Exploring a minibinder interface on a PD-D/EXK nuclease

The target is a protein of the PD-D/EXK nuclease superfamily from Marine Group I, and the sequence used here may be just one domain of it. Its partner is a 71-residue minibinder. All structures and binding effects below are model predictions, and none should be taken as an experimental result.

Target sequence: MSDKTRSVLYNGLIVHEHSKLSHFHEVTFCYDIIQEKSYTPQQVQSMEETRNIITGTLDDLINVNGNFVICDKKTFNGNGYIKTRPDPQYKRQLSIYRVLLESSYGIDARFGCLLYLDKTKDLQETPVSFELDDLESTKQFLKDTLEKLQSIPEPNVCFLCNGMNKTKTIYCPYKEICQSE

Starting binder: MTKAEELERAIRNGLSIFIGNITPKEAKRIRAAAERLIRDEGVRAEVRIYSGPTGDFAVFARLLSDDEDDD

The predicted pose of the binder on its target:
Amino acid sequence: MSDKTRSVLYNGLIVHEHSKLSHFHEVTFCYDIIQEKSYTPQQVQSMEETRNIITGTLDDLINVNGNFVICDKKTFNGNGYIKTRPDPQYKRQLSIYRVLLESSYGIDARFGCLLYLDKTKDLQETPVSFELDDLESTKQFLKDTLEKLQSIPEPNVCFLCNGMNKTKTIYCPYKEICQSE
Amino acid sequence: MTKAEELERAIRNGLSIFIGNITPKEAKRIRAAAERLIRDEGVRAEVRIYSGPTGDFAVFARLLSDDEDDD
Repeated sequence: MSDKTRSVLYNGLIVHEHSKLSHFHEVTFCYDIIQEKSYTPQQVQSMEETRNIITGTLDDLINVNGNFVICDKKTFNGNGYIKTRPDPQYKRQLSIYRVLLESSYGIDARFGCLLYLDKTKDLQETPVSFELDDLESTKQFLKDTLEKLQSIPEPNVCFLCNGMNKTKTIYCPYKEICQSE
Repeated sequence: MTKAEELERAIRNGLSIFIGNITPKEAKRIRAAAERLIRDEGVRAEVRIYSGPTGDFAVFARLLSDDEDDD
């Protein structure tokens, strides 16, 4: 691992500064979980069957010293608590984007950064940088999760969050990459 | 505003930008416009084309730091 790569991994302030200099992207990913194959939005529109397709929109992608980093902002109520590690559901969300980005464009973003915004401190930002989950384990997670959802006779839950966000009016960590149907 | 104009604006304002879901012809046009801007205005930036098996293309532009030009 190069010194520049370690800097991205262990210095969230550097990632945070680069994220302030990024422009929004208009990129939609379409990915067939079973085939492990990407499609364009136009290709998906002509498909007869899309039940294995997930879609997602990439909001923040930066490059720090040649390393792609997937970034996202998440609010929370700190009340004196400071985020020092990623919430598992958000780490999983960004790891899924790693799969989508690699499949569509051959870009392997090995790192993520969550920019936590503390609503109890005027949205004070705390960057948390980390390595993303590996591609193969994330692909397997998607397959396992899809299989479970498709075994339910009346699937009224999102297959990525297992329904936890459906009973609340709170933010869903998988909302931007939920199954299109 | 065209996607080439968006990329040029981003470079001029010191921003990185990722543009996906484009054709190969669009990607080449955007990169050519960016390379002309970089050359004519002396901007220290990198622009690269990315593609995958779908035939879908992307362009990523970023500014280079002083350390990155020492190669």

The site on the target includes a stretch from S19 to T28, which runs from a helix through a loop into a strand. Nearby are the strand and loop residues S38 to T40, a strand carrying L61, I62 and N63, the ring of F68, and the end of a helix where S104 and Y105 lead on to I107. The binder faces this surface with three strands and their neighboring loops. Each mutant is compared with the parent, meaning the best design up to that point.

We begin with A58->P, in the binder's third strand, where the alanine rests against the target's Y105. With this replacement, predicted binding weakens sharply. The model cannot place the mutant on the target with any confidence. Proline is bulkier than alanine and lacks the backbone NH that strands use to pair, so it may both crowd Y105 and distort the sheet.

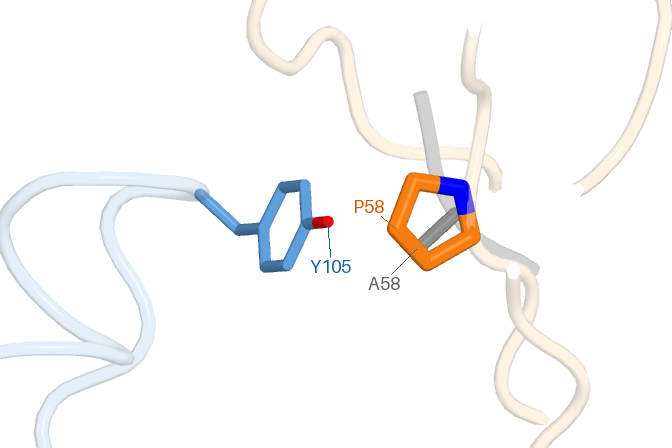
A58->P beside the target's Y105, with the old side chain in gray, the new one in orange and target residues in blue, as in all the close-ups. Each close-up shows one of several predicted models, with close polar atoms joined by dashes; the description keeps to bonds found in a majority of the models.

N21->W changes a binder loop residue that hydrogen bonds to the backbone of the target's T28 and, through its own backbone, to the target's Y105. The predicted binding is far below the parent's, and no reliable complex emerges. Asparagine's small amide seems to help tie two parts of the site together, a job that a large indole ring is poorly shaped to do.

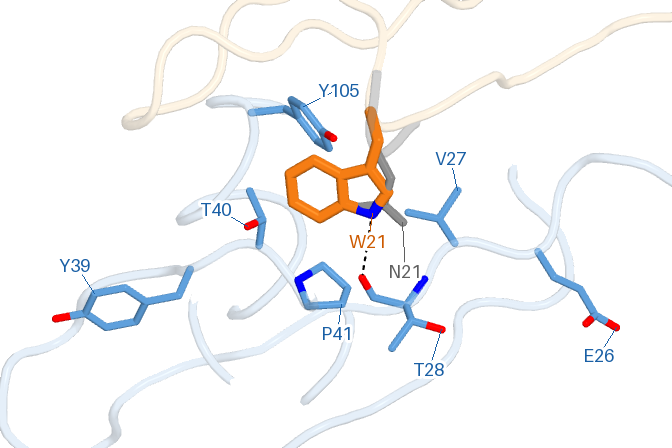
N21->W, with target residues including T28, Y39, T40 and Y105.

G52->L adds a side chain in the binder's second strand, where the glycine makes a backbone-to-backbone hydrogen bond with the target's S104. From what the model says, this likely diminishes binding a great deal. The mutant has no dependable docked position. Glycine probably lets the two backbones approach more closely than a leucine would allow.

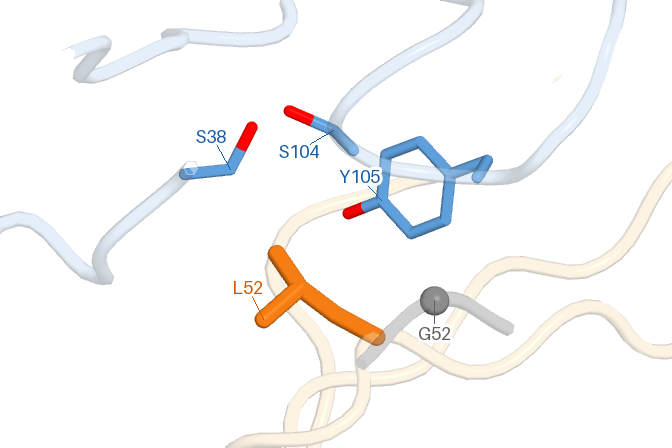
G52->L near the target's S38, S104 and Y105.

F18->T is in the binder's first strand. The phenylalanine lies against the target's V27, L61, L101, Y105 and I107, and its backbone hydrogen bonds to the target's H25. When threonine is introduced, the modelled complex is weaker. The binder also docks differently, with T18 only grazing the target's I62 and N63. A short, partly polar side chain is probably a poor fit for such a greasy pocket.

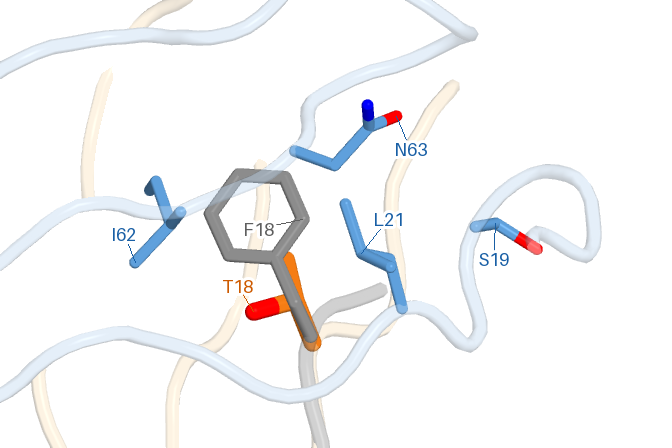
F18->T, with the old binder laid onto the new pose and the target's S19, L21, I62 and N63 drawn.

F18->Y keeps the ring that sits among those same target residues and adds a hydroxyl. With tyrosine here, predicted binding falls steeply, and the model finds no convincing arrangement of the pair. The pocket may have neither room for the extra length nor a partner for the hydroxyl. Both results at this position suggest a preference for a purely nonpolar side chain.

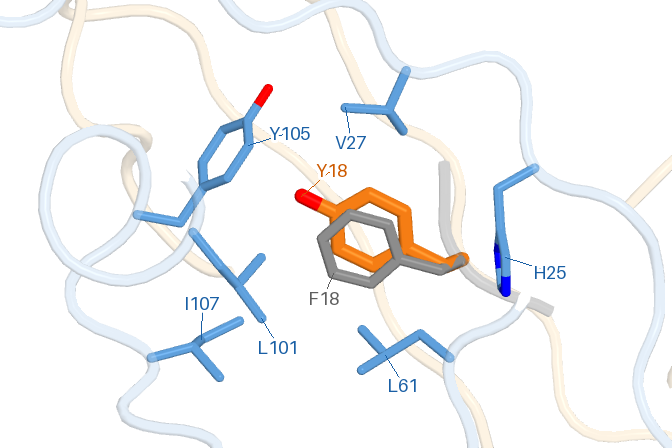
F18->Y laid onto the parent's pose, among the target's H25, V27, L61, L101, Y105 and I107.

L15->Y alters a binder loop residue that only brushes the target's L21. The model's call is essentially unchanged binding, so the parent stays. The tyrosine does settle against the target's L21 and S22, but added contact at this edge of the site seems to be worth little.

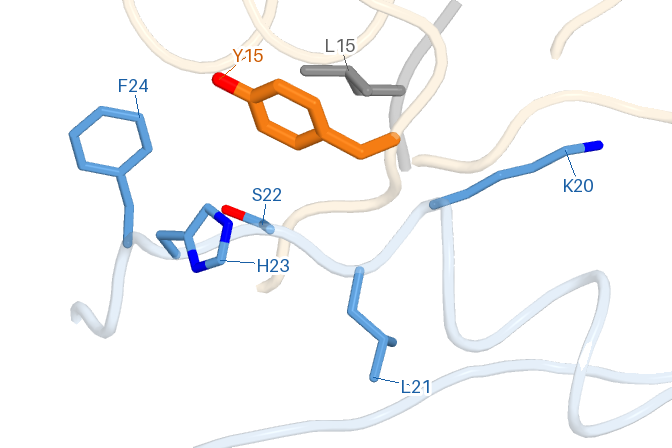
L15->Y alongside the target's K20 to F24.

F18->L returns to the binder residue in the pocket lined by the target's V27, L61, L101, Y105 and I107. Going by the model, it likely enhances binding, and this mutant becomes the parent. L18 packs against the target's L61, and its backbone now hydrogen bonds with that of the target's E26. Elsewhere, the binder's L15 gains contact with the target's S22 and the binder's S16 with the target's I62, while the binder's T54 loses the target's Y39.

Leucine touches less of the pocket than phenylalanine did. It remains fully nonpolar, unlike threonine or tyrosine, and its smaller size may let the neighboring backbone sit more comfortably against the target.

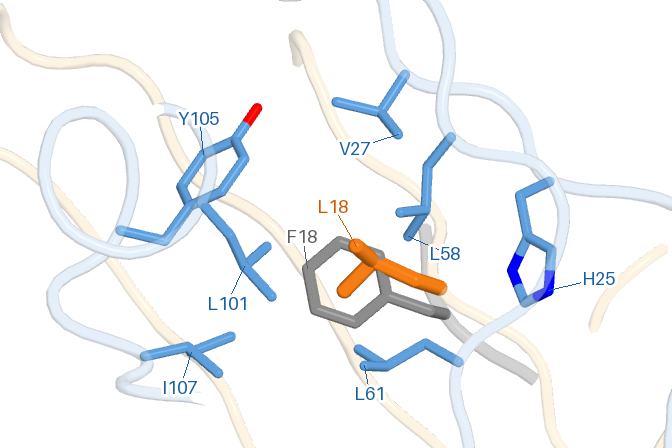
F18->L, with target residues including V27, L61, L101, Y105 and I107.

S65->T lies in a loop near the binder's C terminus, where the serine makes only glancing contact with the target's N65. When it is introduced, the predicted complex is about as tight as before, and the replacement is not kept. The threonine has no consistent contact with the target, as suits a position on the fringe of the interface.

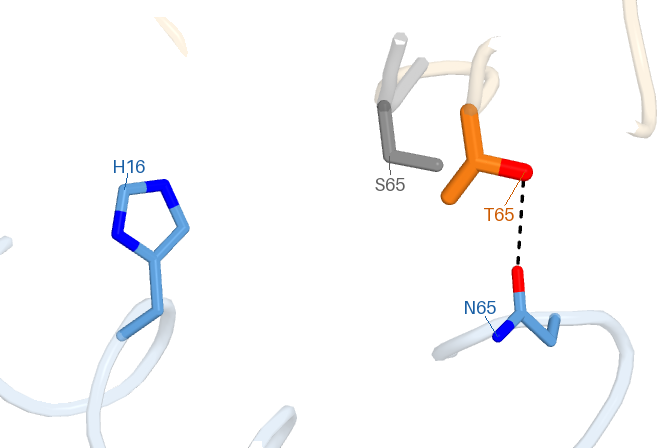
S65->T near the target's H16 and N65.

A58->K puts a long, charged side chain where the binder's alanine meets the target's Y105. With lysine here, predicted binding drops far below the parent's. The model offers no trustworthy placement for the binder. Lysine generally suits strands better than proline does, so lack of space is a plausible explanation for both, perhaps compounded here by a buried charge.

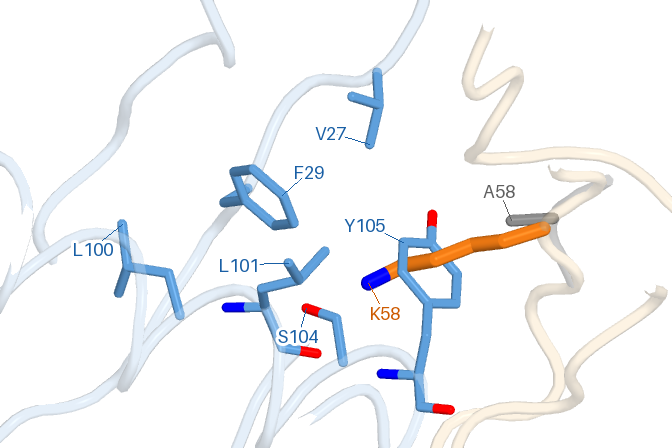
A58->K laid onto the parent's pose, with target residues including V27, L101, S104 and Y105.

E6->R reverses a charge in the binder's first helix, where the glutamate lies against the target's E26, one negative charge beside another. Predicted binding comes out level with the parent, which is retained. The arginine does form a salt bridge with E26, so the contacts alone don't explain the lack of gain. Water may screen this pair enough that its charges matter little.

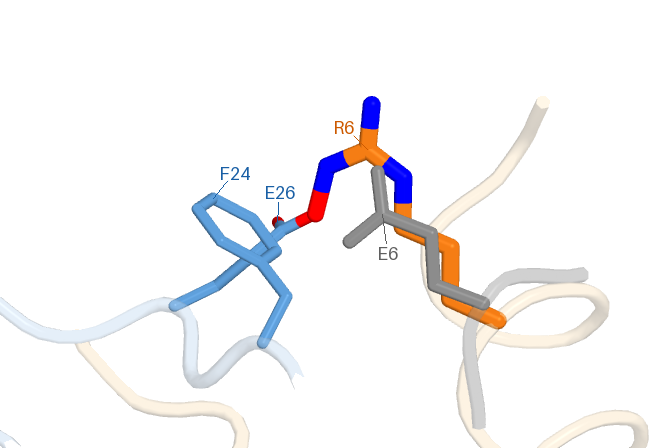
E6->R next to the target's F24 and E26.

I19->P replaces an isoleucine in the binder's first strand that leans on the target's E26. According to the model, it likely reduces binding severely, and no well-defined complex is found. The adjacent binder residue, L18, pairs its backbone with E26, and a proline could bend the strand just where that pairing occurs.

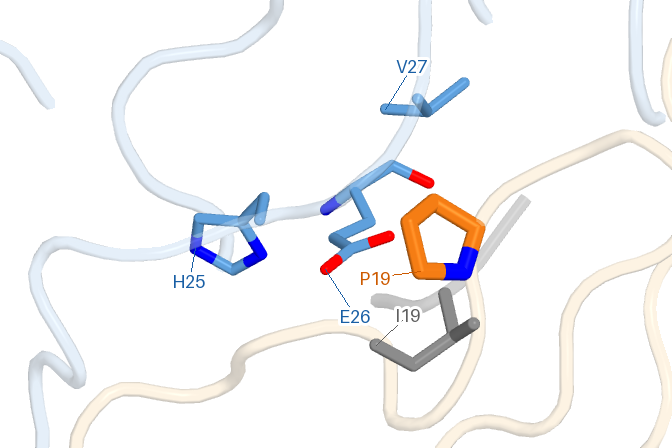
I19->P laid onto the parent's pose, beside the target's H25, E26 and V27.

Y50->K is in the binder's second strand, where the tyrosine packs against the target's I107. Once lysine is introduced, the computed complex is much weaker. K50 still reaches I107 and also touches the target's Y105, but the binder's S16 loses the target's I62, and the binder's F60 loses the target's L61 and I62. The broad ring may support the surrounding hydrophobic packing in a way that a flexible, charged chain cannot.

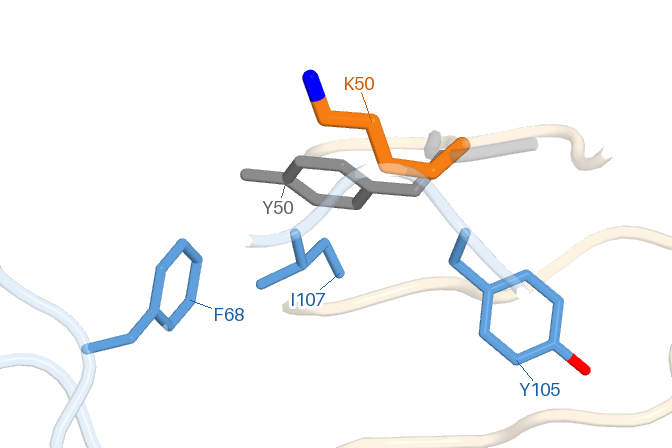
Y50->K with the target's F68, Y105 and I107.

S16->D changes a binder loop residue that touches the target's I62 and shares a backbone hydrogen bond with the target's K20. With aspartate, predicted binding improves, and the mutant becomes the parent, carrying L18 with it. D16 keeps both interactions, packs against K20 and forms a salt bridge with it. It also hydrogen bonds to the backbone of the target's N63 and, through its own backbone, to the target's S22. The binder's L15 loses contact with the target's L21.

A short carboxylate appears to suit this spot because a positive charge and a backbone partner are both within reach. That network may be why this salt bridge accompanies a gain when the one from the binder's R6 did not.

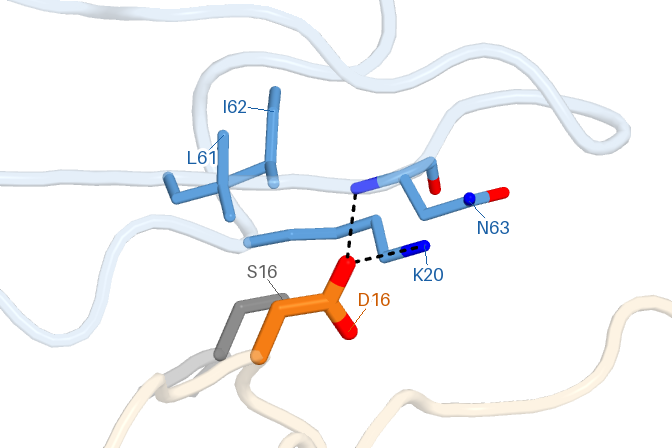
S16->D among the target's K20, L61, I62 and N63.

F60->Y adds a hydroxyl to a ring in the binder's third strand that lies against the target's L61, I62, N63 and F68. The prediction is weaker binding than the parent's. Y60 hydrogen bonds to the target backbone at L61 and N63, and the binder's G20 gains a backbone bond with the target's E26. However, the ring no longer packs on I62, the binder's I17 loses the target's S22, and the binder's L18 loses the target's L61. Accommodating the hydroxyl seems to cost more in packing than the new bonds repay.

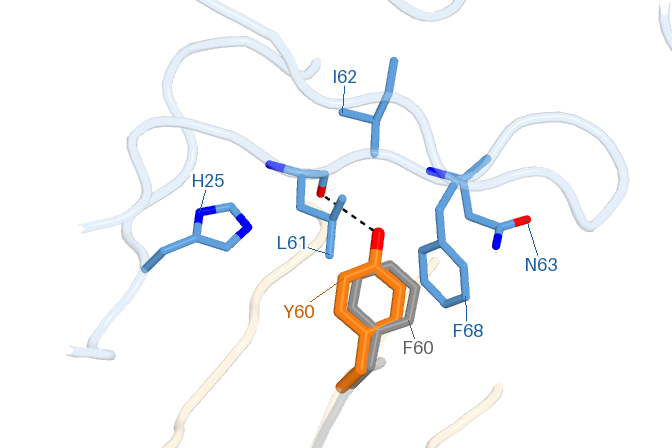
F60->Y with the target's H25, L61, I62, N63 and F68.

A58->V makes a modest enlargement of the binder alanine that contacts the target's Y105. From the model's account, it likely weakens binding greatly, again leaving no credible docked structure. Valine is nonpolar and at home in strands, so size is the simplest inference covering valine, lysine and proline alike.

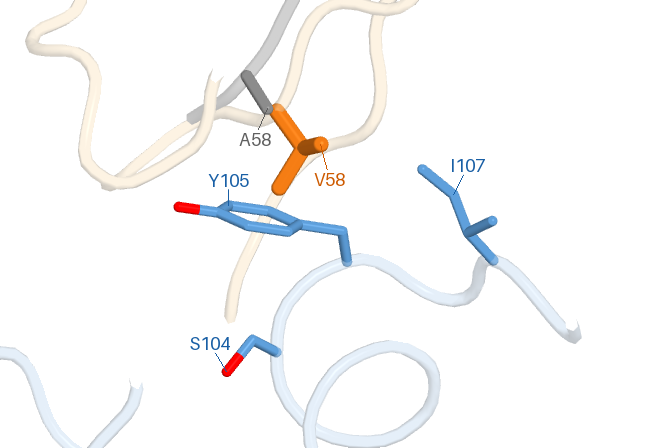
A58->V laid onto the parent's pose, near the target's S104, Y105 and I107.

The best design overall is S16->D/F18->L. Its predicted binding is far better than that of the starting binder, and the model is confident in its interface.

Final binder: MTKAEELERAIRNGLDILIGNITPKEAKRIRAAAERLIRDEGVRAEVRIYSGPTGDFAVFARLLSDDEDDD

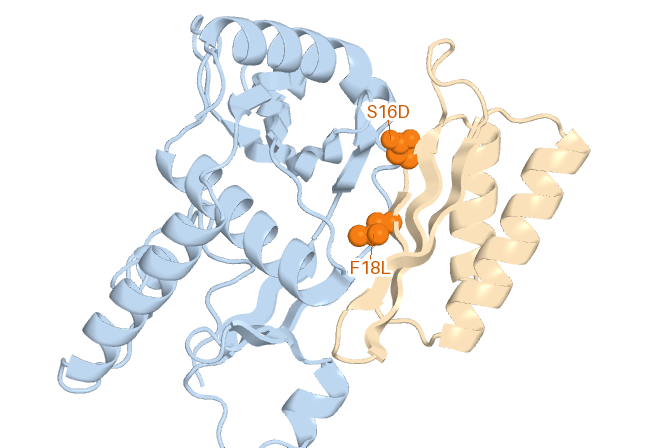
The whole final complex, with the target in pale blue, the binder in pale orange and the side chains that differ from the start as orange spheres.

For this target, the predictions favor a nonpolar core with well-placed polar groups around it. On the binder, they favor leucine at 18 against the target's V27 and L61, phenylalanine at 60 against the target's L61 to N63 and F68, and tyrosine at 50 against the target's I107. Aspartate at binder position 16 complements the target's K20, and asparagine at 21 links the target's T28 and Y105. Where the binder passes close to the target's S104 and Y105, they favor staying small, with glycine at 52 and alanine at 58.

The predictions disfavor extra bulk at binder positions 21, 52 and 58, hydroxyl groups at 18 and 60, lysine at 50, and proline in the strands at 19 and 58. The replacements tried at 6, 15 and 65 make little computed difference, even when they add a contact.